# Editing a minibinder against Plasmodium tubulin-specific chaperone A

The target is tubulin-specific chaperone A from Plasmodium, a member of a family that helps tubulin fold. The site is a helical surface where charged side chains surround small and hydrophobic ones.

Target sequence: MEYMALELKLLKINHGAVRRLLKELIFYEEEEKELRSKLNTLKDENKGENEIKRAKDILEETVKVVPHINSSLQKSLKKLYETVYEKFPDILEINDKKVGISKKCTEEELKELFKTNYEEFRNEINIINQTLENVFLHIKDATLPSSKKSVISEPVLYQMEECIDI

Starting binder, 78 residues: MKKKLTKKEAKKLVEKISFLLDEMIDAFDEKNIEKVRDIEFEMFQLFEILSSSGASSKFIKQMFRLFRVQDALVASLQ

Backbone model:
Amino acid sequence: MEYMALELKLLKINHGAVRRLLKELIFYEEEEKELRSKLNTLKDENKGENEIKRAKDILEETVKVVPHINSSLQKSLKKLYETVYEKFPDILEINDKKVGISKKCTEEELKELFKTNYEEFRNEINIINQTLENVFLHIKDATLPSSKKSVISEPVLYQMEECIDI
Amino acid sequence: MKKKLTKKEAKKLVEKISFLLDEMIDAFDEKNIEKVRDIEFEMFQLFEILSSSGASSKFIKQMFRLFRVQDALVASLQ
């Protein structure tokens, strides 16, 4: 493809998967904290056993999801690194978990290779490194369950308009 | 500082996501993995705009679940 367009597109897609899974991991980690706080409040207020059990059940479902998200995030991170190695040989390199321009590639060579896509490429690398920094703050806290659950259901978009409150 | 979307603007983005979901289903039926991944990426870009503009937790959870289903579908095509 002209000007590395296919390679840059694939890099963006694989980087986007990492960003999405990181955002999901952070979201559910925060939800877990909130649910634990709500459960403790219910216990302190001596709410009924059914209310406490329901809160425990909801918390358990969230706790079960986090290891699966973390596993998916680690797989997507591996795929991102593979994309760098396989599609950007002698252009990009991985040093200390960050993506950088290869020492084998001059700035002039980069501009000739990417031409009109050069600025987009450099911006993507910068954003990838921001993502990677955040990933490595979270990745080591995950524990994988011994089994997987897979649920496929109807698309969830049929009522999403009412969920947006701006 | 992020600019908050109007309700009209947010509704248009949600409608676009719904349209992309229909296209995703067609692409999956055609076993076109690359198109499914392209559509997923576009849906995520719209989701990022909506989530940063104050989307509800319910909407955010629904989108995360949708992306999980999409990942499973892509894996099944391999």

The binder's helix 2 lies along the target from K9 to K23, and helix 3 covers target R20 to E31. Helix 1 and a few other binder residues initially touch the target's C-terminal tail.

All structures and binding effects here are predicted by computation, and none has been measured in a laboratory. Each variant is made from, and compared with, the best design so far, called the template.

## Helix 2 and the contacts with the tail

Q: Would I17L be considered an affinity-maturing change?

A: No, predicted affinity stays about flat. Neither isoleucine nor leucine at this helix 1 position keeps a steady contact with the target, so exchanging these similar side chains probably gives it little to notice. The starting design remains the template.

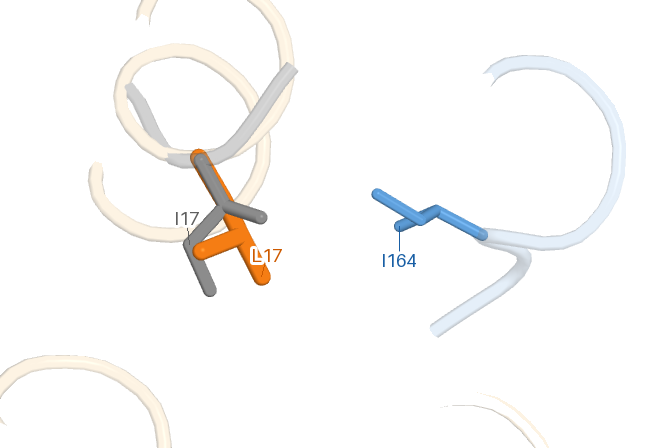
I17L near target I164, with the old binder overlaid on the new pose, the old side chain in gray, the new one in orange and target residues in blue. Here and below, any dashes link polar atoms that lie close in one sampled model; the discussion ignores those that don't recur across predictions.

Q: How does E40Q+F44Y fare against the target compared with the template?

A: It fares better in the prediction. In helix 2, E40 forms a salt bridge with target R20, which the neutral Q40 only grazes. F44 rests against target R19 and R20, while Y44 keeps just R20. These thinner contacts do not explain the gain, and neither edit can be credited alone. Both enter the template.

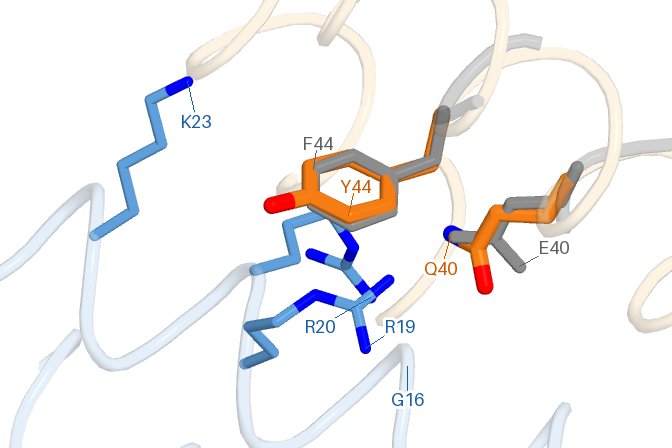
E40Q+F44Y, with target G16, R19, R20 and K23.

Q: With M63W, is binding tightened or loosened?

A: Greatly loosened, by the look of the model. M63 in helix 3 touches M160 in the target's tail, but W63 finds no steady partner. The pose shifts, adding salt bridges to target K9 and K23 while losing contacts with target I13, N14 and Y28. The bulky indole may not fit where a flexible methionine does. The edit is dropped.

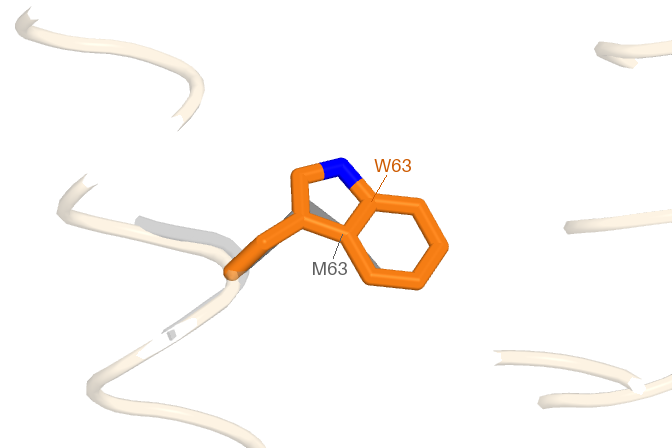
M63W, with the old binder overlaid on the new pose and no target residue close enough to draw.

Q: What is the expected binding outcome of K3F+L21F?

A: Probably much diminished binding. Binder position 3, in a loop, has no steady target contact either way. In helix 1, L21 touches target L157 and F21 does not. Binder F41 also loses target K12 and I13, though E48 gains a salt bridge to target K23. Either new ring could be disturbing helix 2 indirectly, and neither is kept.

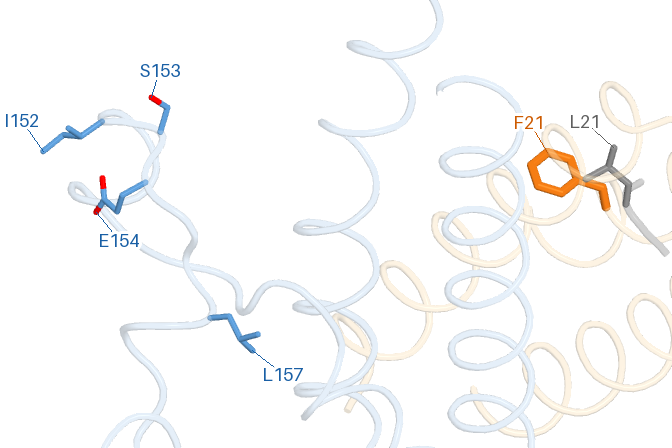
L21F, with target I152, S153, E154 and L157.

## Around the target's R20, F27 and Y28

Q: Is F64Y a neutral change as far as binding goes?

A: No, it is predicted to be beneficial. F64 in helix 3 sits against target K23, E24, F27 and Y28. Y64 retains the last three in a shifted pose, while binder F41 loses target K12 and S51 loses a hydrogen bond to target K23. A ring with a polar tip plausibly suits this mixed aromatic and charged patch, although no new hydrogen bond supports that idea. F64Y joins the template.

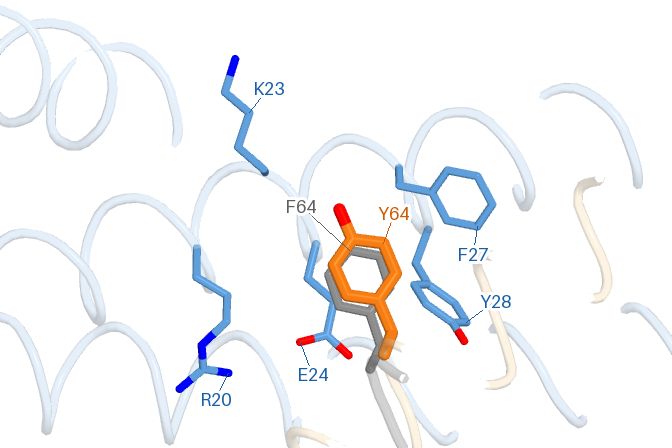
F64Y, with target R20, K23, E24, F27 and Y28.

Q: Does I17F+Q40Y make this a better or a worse binder?

A: A far worse binder, as modelled. Binder position 17 still has no steady target contact. Y40 leans on target R20 and hydrogen-bonds to it, where Q40 hardly reaches. But the pose moves, and despite new contacts from helix 3, the binder loses its links from R37 to target N14, E48 to target R19 and Y64 to target Y28. A local gain can evidently accompany a wider loss. Neither edit is kept.

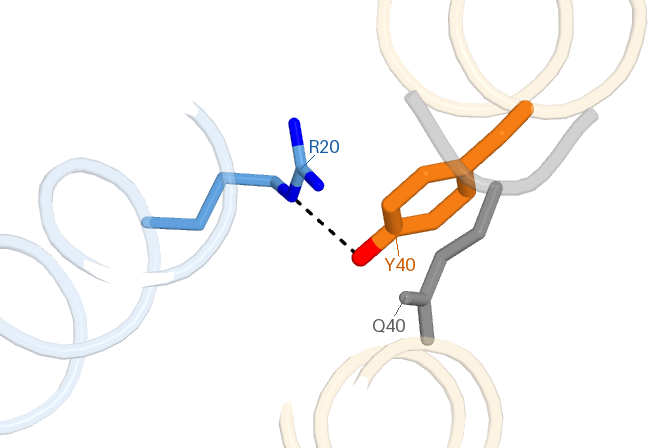
Q40Y beside target R20.

Q: Would I60L count as affinity maturation?

A: No, it erodes predicted affinity. Both side chains at this helix 3 position rest on target F27, and binder F41 even regains target K12, so the contacts leave the decline unexplained. The template keeps I60.

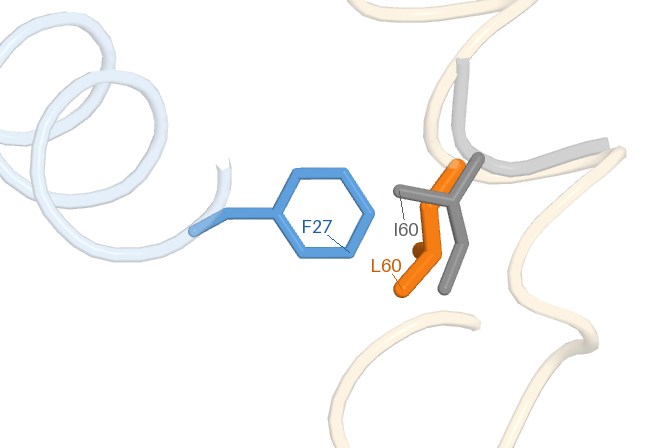
I60L beside target F27.

Q: How does K7R+F67W compare with the template?

A: It is predicted to fare far worse, and no reliable pose emerges. K7 in helix 1 has no steady target contact, while F67 in helix 3 lies against target R20. Tryptophan may crowd that spot, a likelier cause than exchanging one positive charge for another, but the pair cannot be separated. Both are discarded.

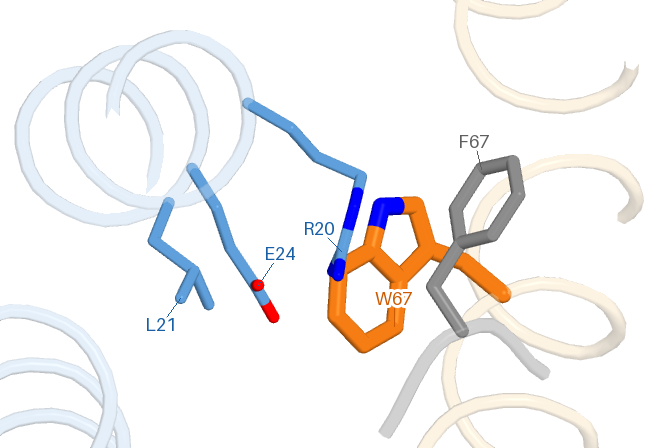
F67W overlaid on the earlier pose, with target R20, L21 and E24.

Q: Does K61H tighten or loosen binding?

A: It loosens it greatly, going by the prediction. K61 in helix 3 lies along target F27 and forms a salt bridge with target E31. H61 keeps F27 and adds packing and a hydrogen bond with target Y28, but the bridge disappears and the pose shifts. Histidine, shorter and mostly uncharged, seems unable to replace lysine's long reach to an acid. K61 stays.

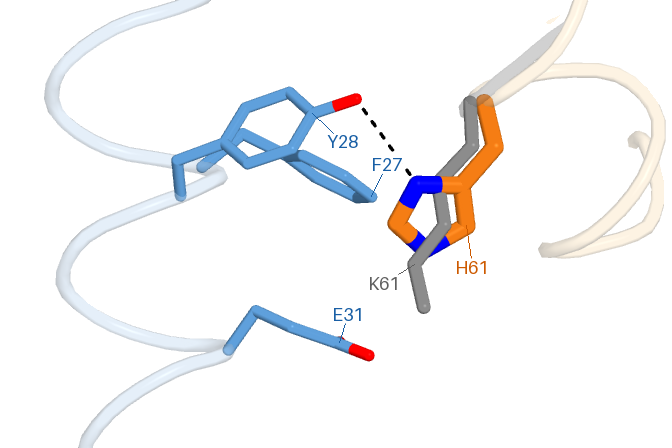
K61H, with target F27, Y28 and E31.

## The patch at target I13 and the binder's outlying positions

Q: What outcome is expected from F41Q+L50F?

A: Probably diminished binding. In helix 2, F41 covers target I13 and G16, whereas Q41 makes no steady contact. Position 50 has no steady partner before or after. Links to target N14, R19 and Y28 also go. Placing a polar amide over a nonpolar patch is a plausible cause, though L50F may contribute. The template is unchanged.

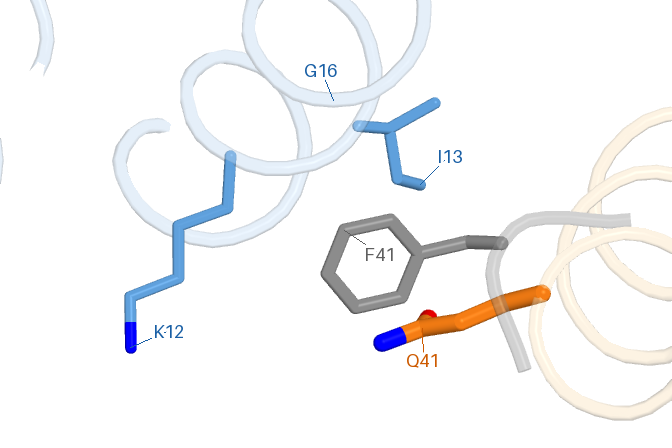
F41Q, with target K12, I13 and G16.

Q: Is K7E neutral for binding?

A: No, the model finds it beneficial. Neither residue at this helix 1 position steadily touches the target, yet the pose shifts. Binder R37 trades its hydrogen bond to target N14 for packing against target L10, while Q40 reaches target I13 and F41 reaches target K9. The effect is presumably indirect, perhaps because a more negative binder suits a site rich in lysine and arginine. K7E is carried forward.

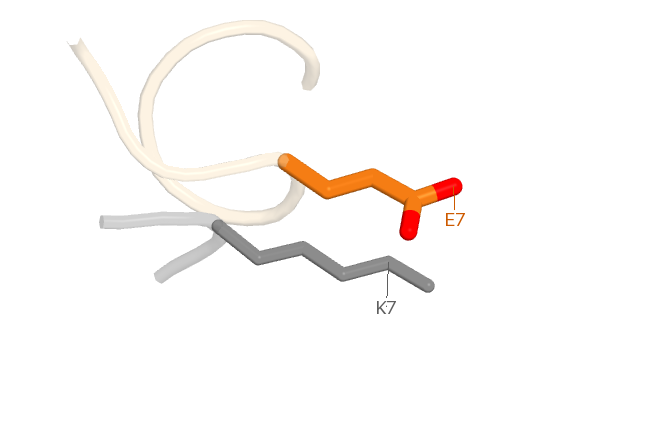
K7E, with the old binder overlaid on the new pose and no target residue near enough to show.

Q: Could you assess whether I25K+I60L gives a better or a worse binder?

A: Neither; predicted binding stays comparable. Position 25 in helix 1 has no steady target contact either way, L60 touches target F27 as I60 does, and binder S51 regains its hydrogen bond to target K23. The earlier cost of I60L may be offset by I25K or may not apply in this template. Neither edit is adopted.

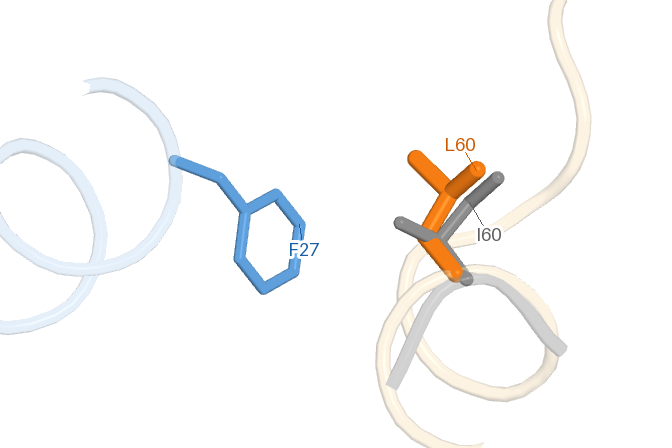
I60L against target F27.

## Salt bridges and rings near the target's R19 and R20

Q: Would D71Y be an affinity-maturing change?

A: No, it sharply erodes predicted affinity. D71 in helix 3 forms a salt bridge with target R20, whereas Y71 settles against target A17 and L21. Binder Y44 and Y64 both lose R20, even as E48 gains bridges to it and to target K23. The aspartate may hold the arginine where those rings can reach it. D71 stays.

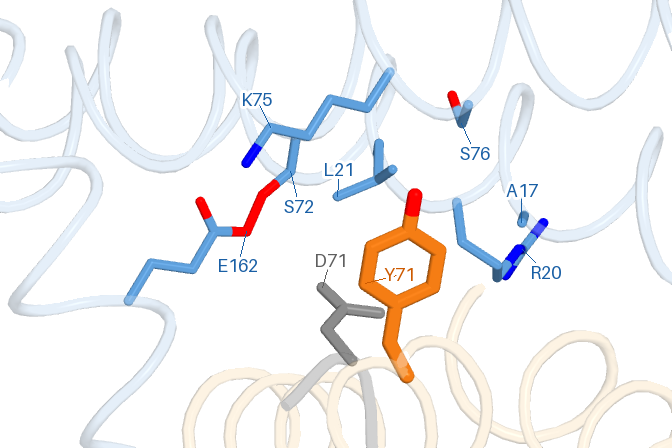
D71Y, with target residues including A17, R20, L21 and S72.

Q: How does E48K fare against the template?

A: Far worse in the prediction, with no trustworthy pose. E48 in helix 2 pairs with target R19. Lysine would remove that attraction and put a positive charge near target R19 and K23, so repulsion is a reasonable inference. The edit is dropped.

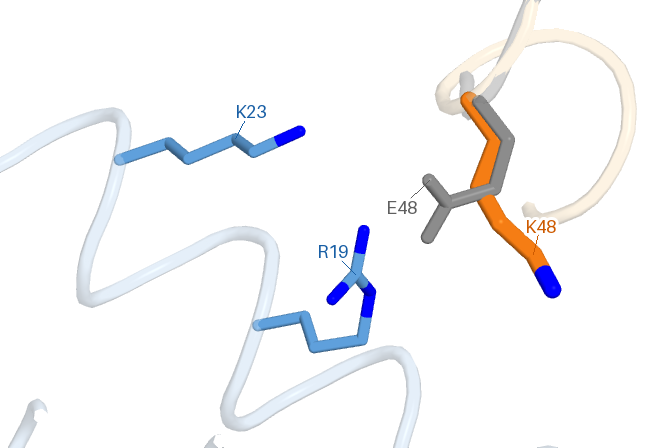
E48K overlaid on the earlier pose, with target R19 and K23.

Q: With Y64V, is binding tighter or looser?

A: Much looser, by the look of the model. Binder Y64 now spans target R20, E24, F27 and Y28, while V64 reaches only E24 and Y28. New contacts from binder F47, E48 and K61 do not compensate. Since phenylalanine also covers this patch broadly, valine probably lacks the necessary surface. Y64 is retained.

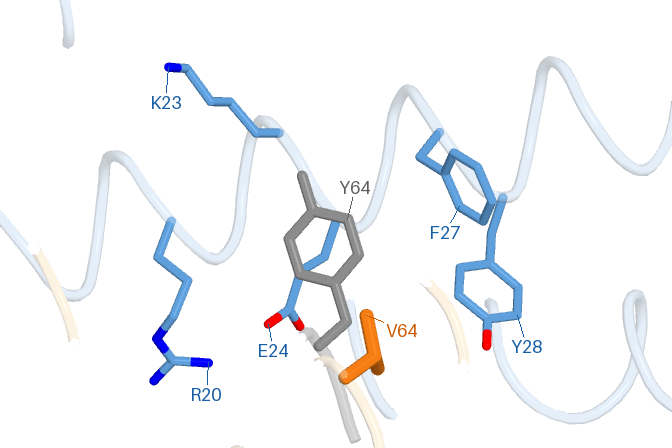
Y64V, with target R20, K23, E24, F27 and Y28.

Q: What binding outcome is expected of Y44F?

A: Probably unchanged binding. Y44 in helix 2 touches target I13, G16, A17 and R20, and F44 keeps only G16. Despite the smaller footprint, the hydroxyl appears dispensable in this template, which cautions against crediting it for the earlier gain from E40Q+F44Y. The template keeps Y44.

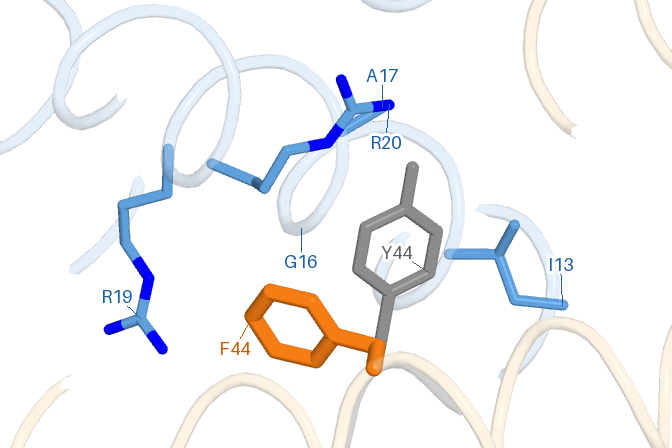
Y44F, with target I13, G16, A17, R19 and R20.

Q: Is Y44D+F67R a neutral change?

A: No, it is predicted to be highly detrimental, and the pose becomes too uncertain to read. The pair removes two rings that flank target R20. Binder Y44 also covers target I13, G16 and A17, and F67 adds a backbone hydrogen bond with R20. Aspartate would cover that patch poorly, and arginine could repel R20, but their shares are unknown. Neither is kept.

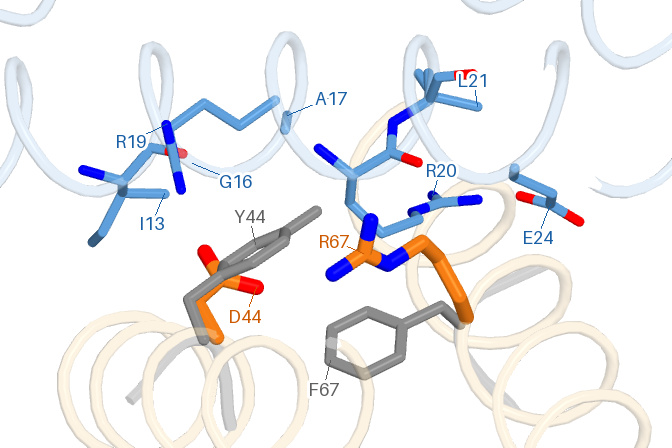
Y44D+F67R overlaid on the earlier pose, with target residues including I13, G16, A17 and R20.

## What this target wants

The best design carries K7E+E40Q+F44Y+F64Y. Its predicted binding is far better than that of the start, and its interface is modelled with confidence.

Final sequence: MKKKLTEKEAKKLVEKISFLLDEMIDAFDEKNIEKVRDIQFEMYQLFEILSSSGASSKFIKQMYRLFRVQDALVASLQ

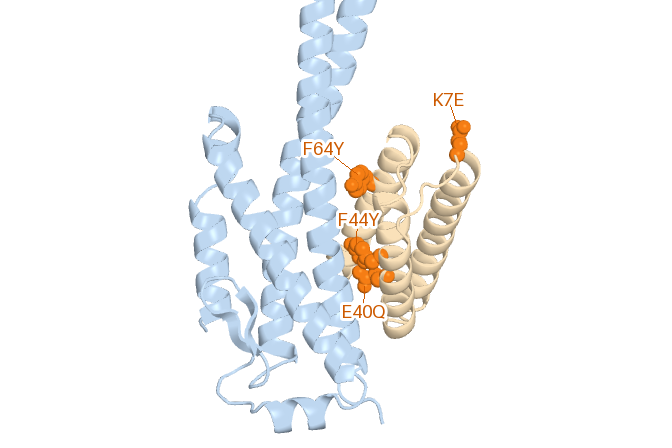
The final complex, with the target in pale blue, the binder in pale orange and the side chains that differ from the start as orange spheres.

Helices 2 and 3 carry the interface, and the predictions favor aromatic side chains at its center. Binder F41 covers target I13, tyrosine or phenylalanine at 44 lies over target G16, and F67 meets target R20. Position 64 does best with tyrosine, spanning target R20 to Y28, beside a hydrophobic residue at 60 on target F27.

Around these rings, the predictions favor complementary charges: binder E48 for target R19, D71 for target R20 and K61 for target E31. Binder D38 and R68 also pair with target K9 and E24, though neither is tested. Away from the interface, glutamate is preferred to lysine at binder position 7.

The predictions argue against giving up the bridges at binder positions 48, 61 and 71, shrinking the ring at 64, or placing tryptophan at 63. With less certainty, because the edits come in pairs, they also discourage polar replacements for the rings at 41, 44 and 67, and extra bulk at 21, 40 or 67.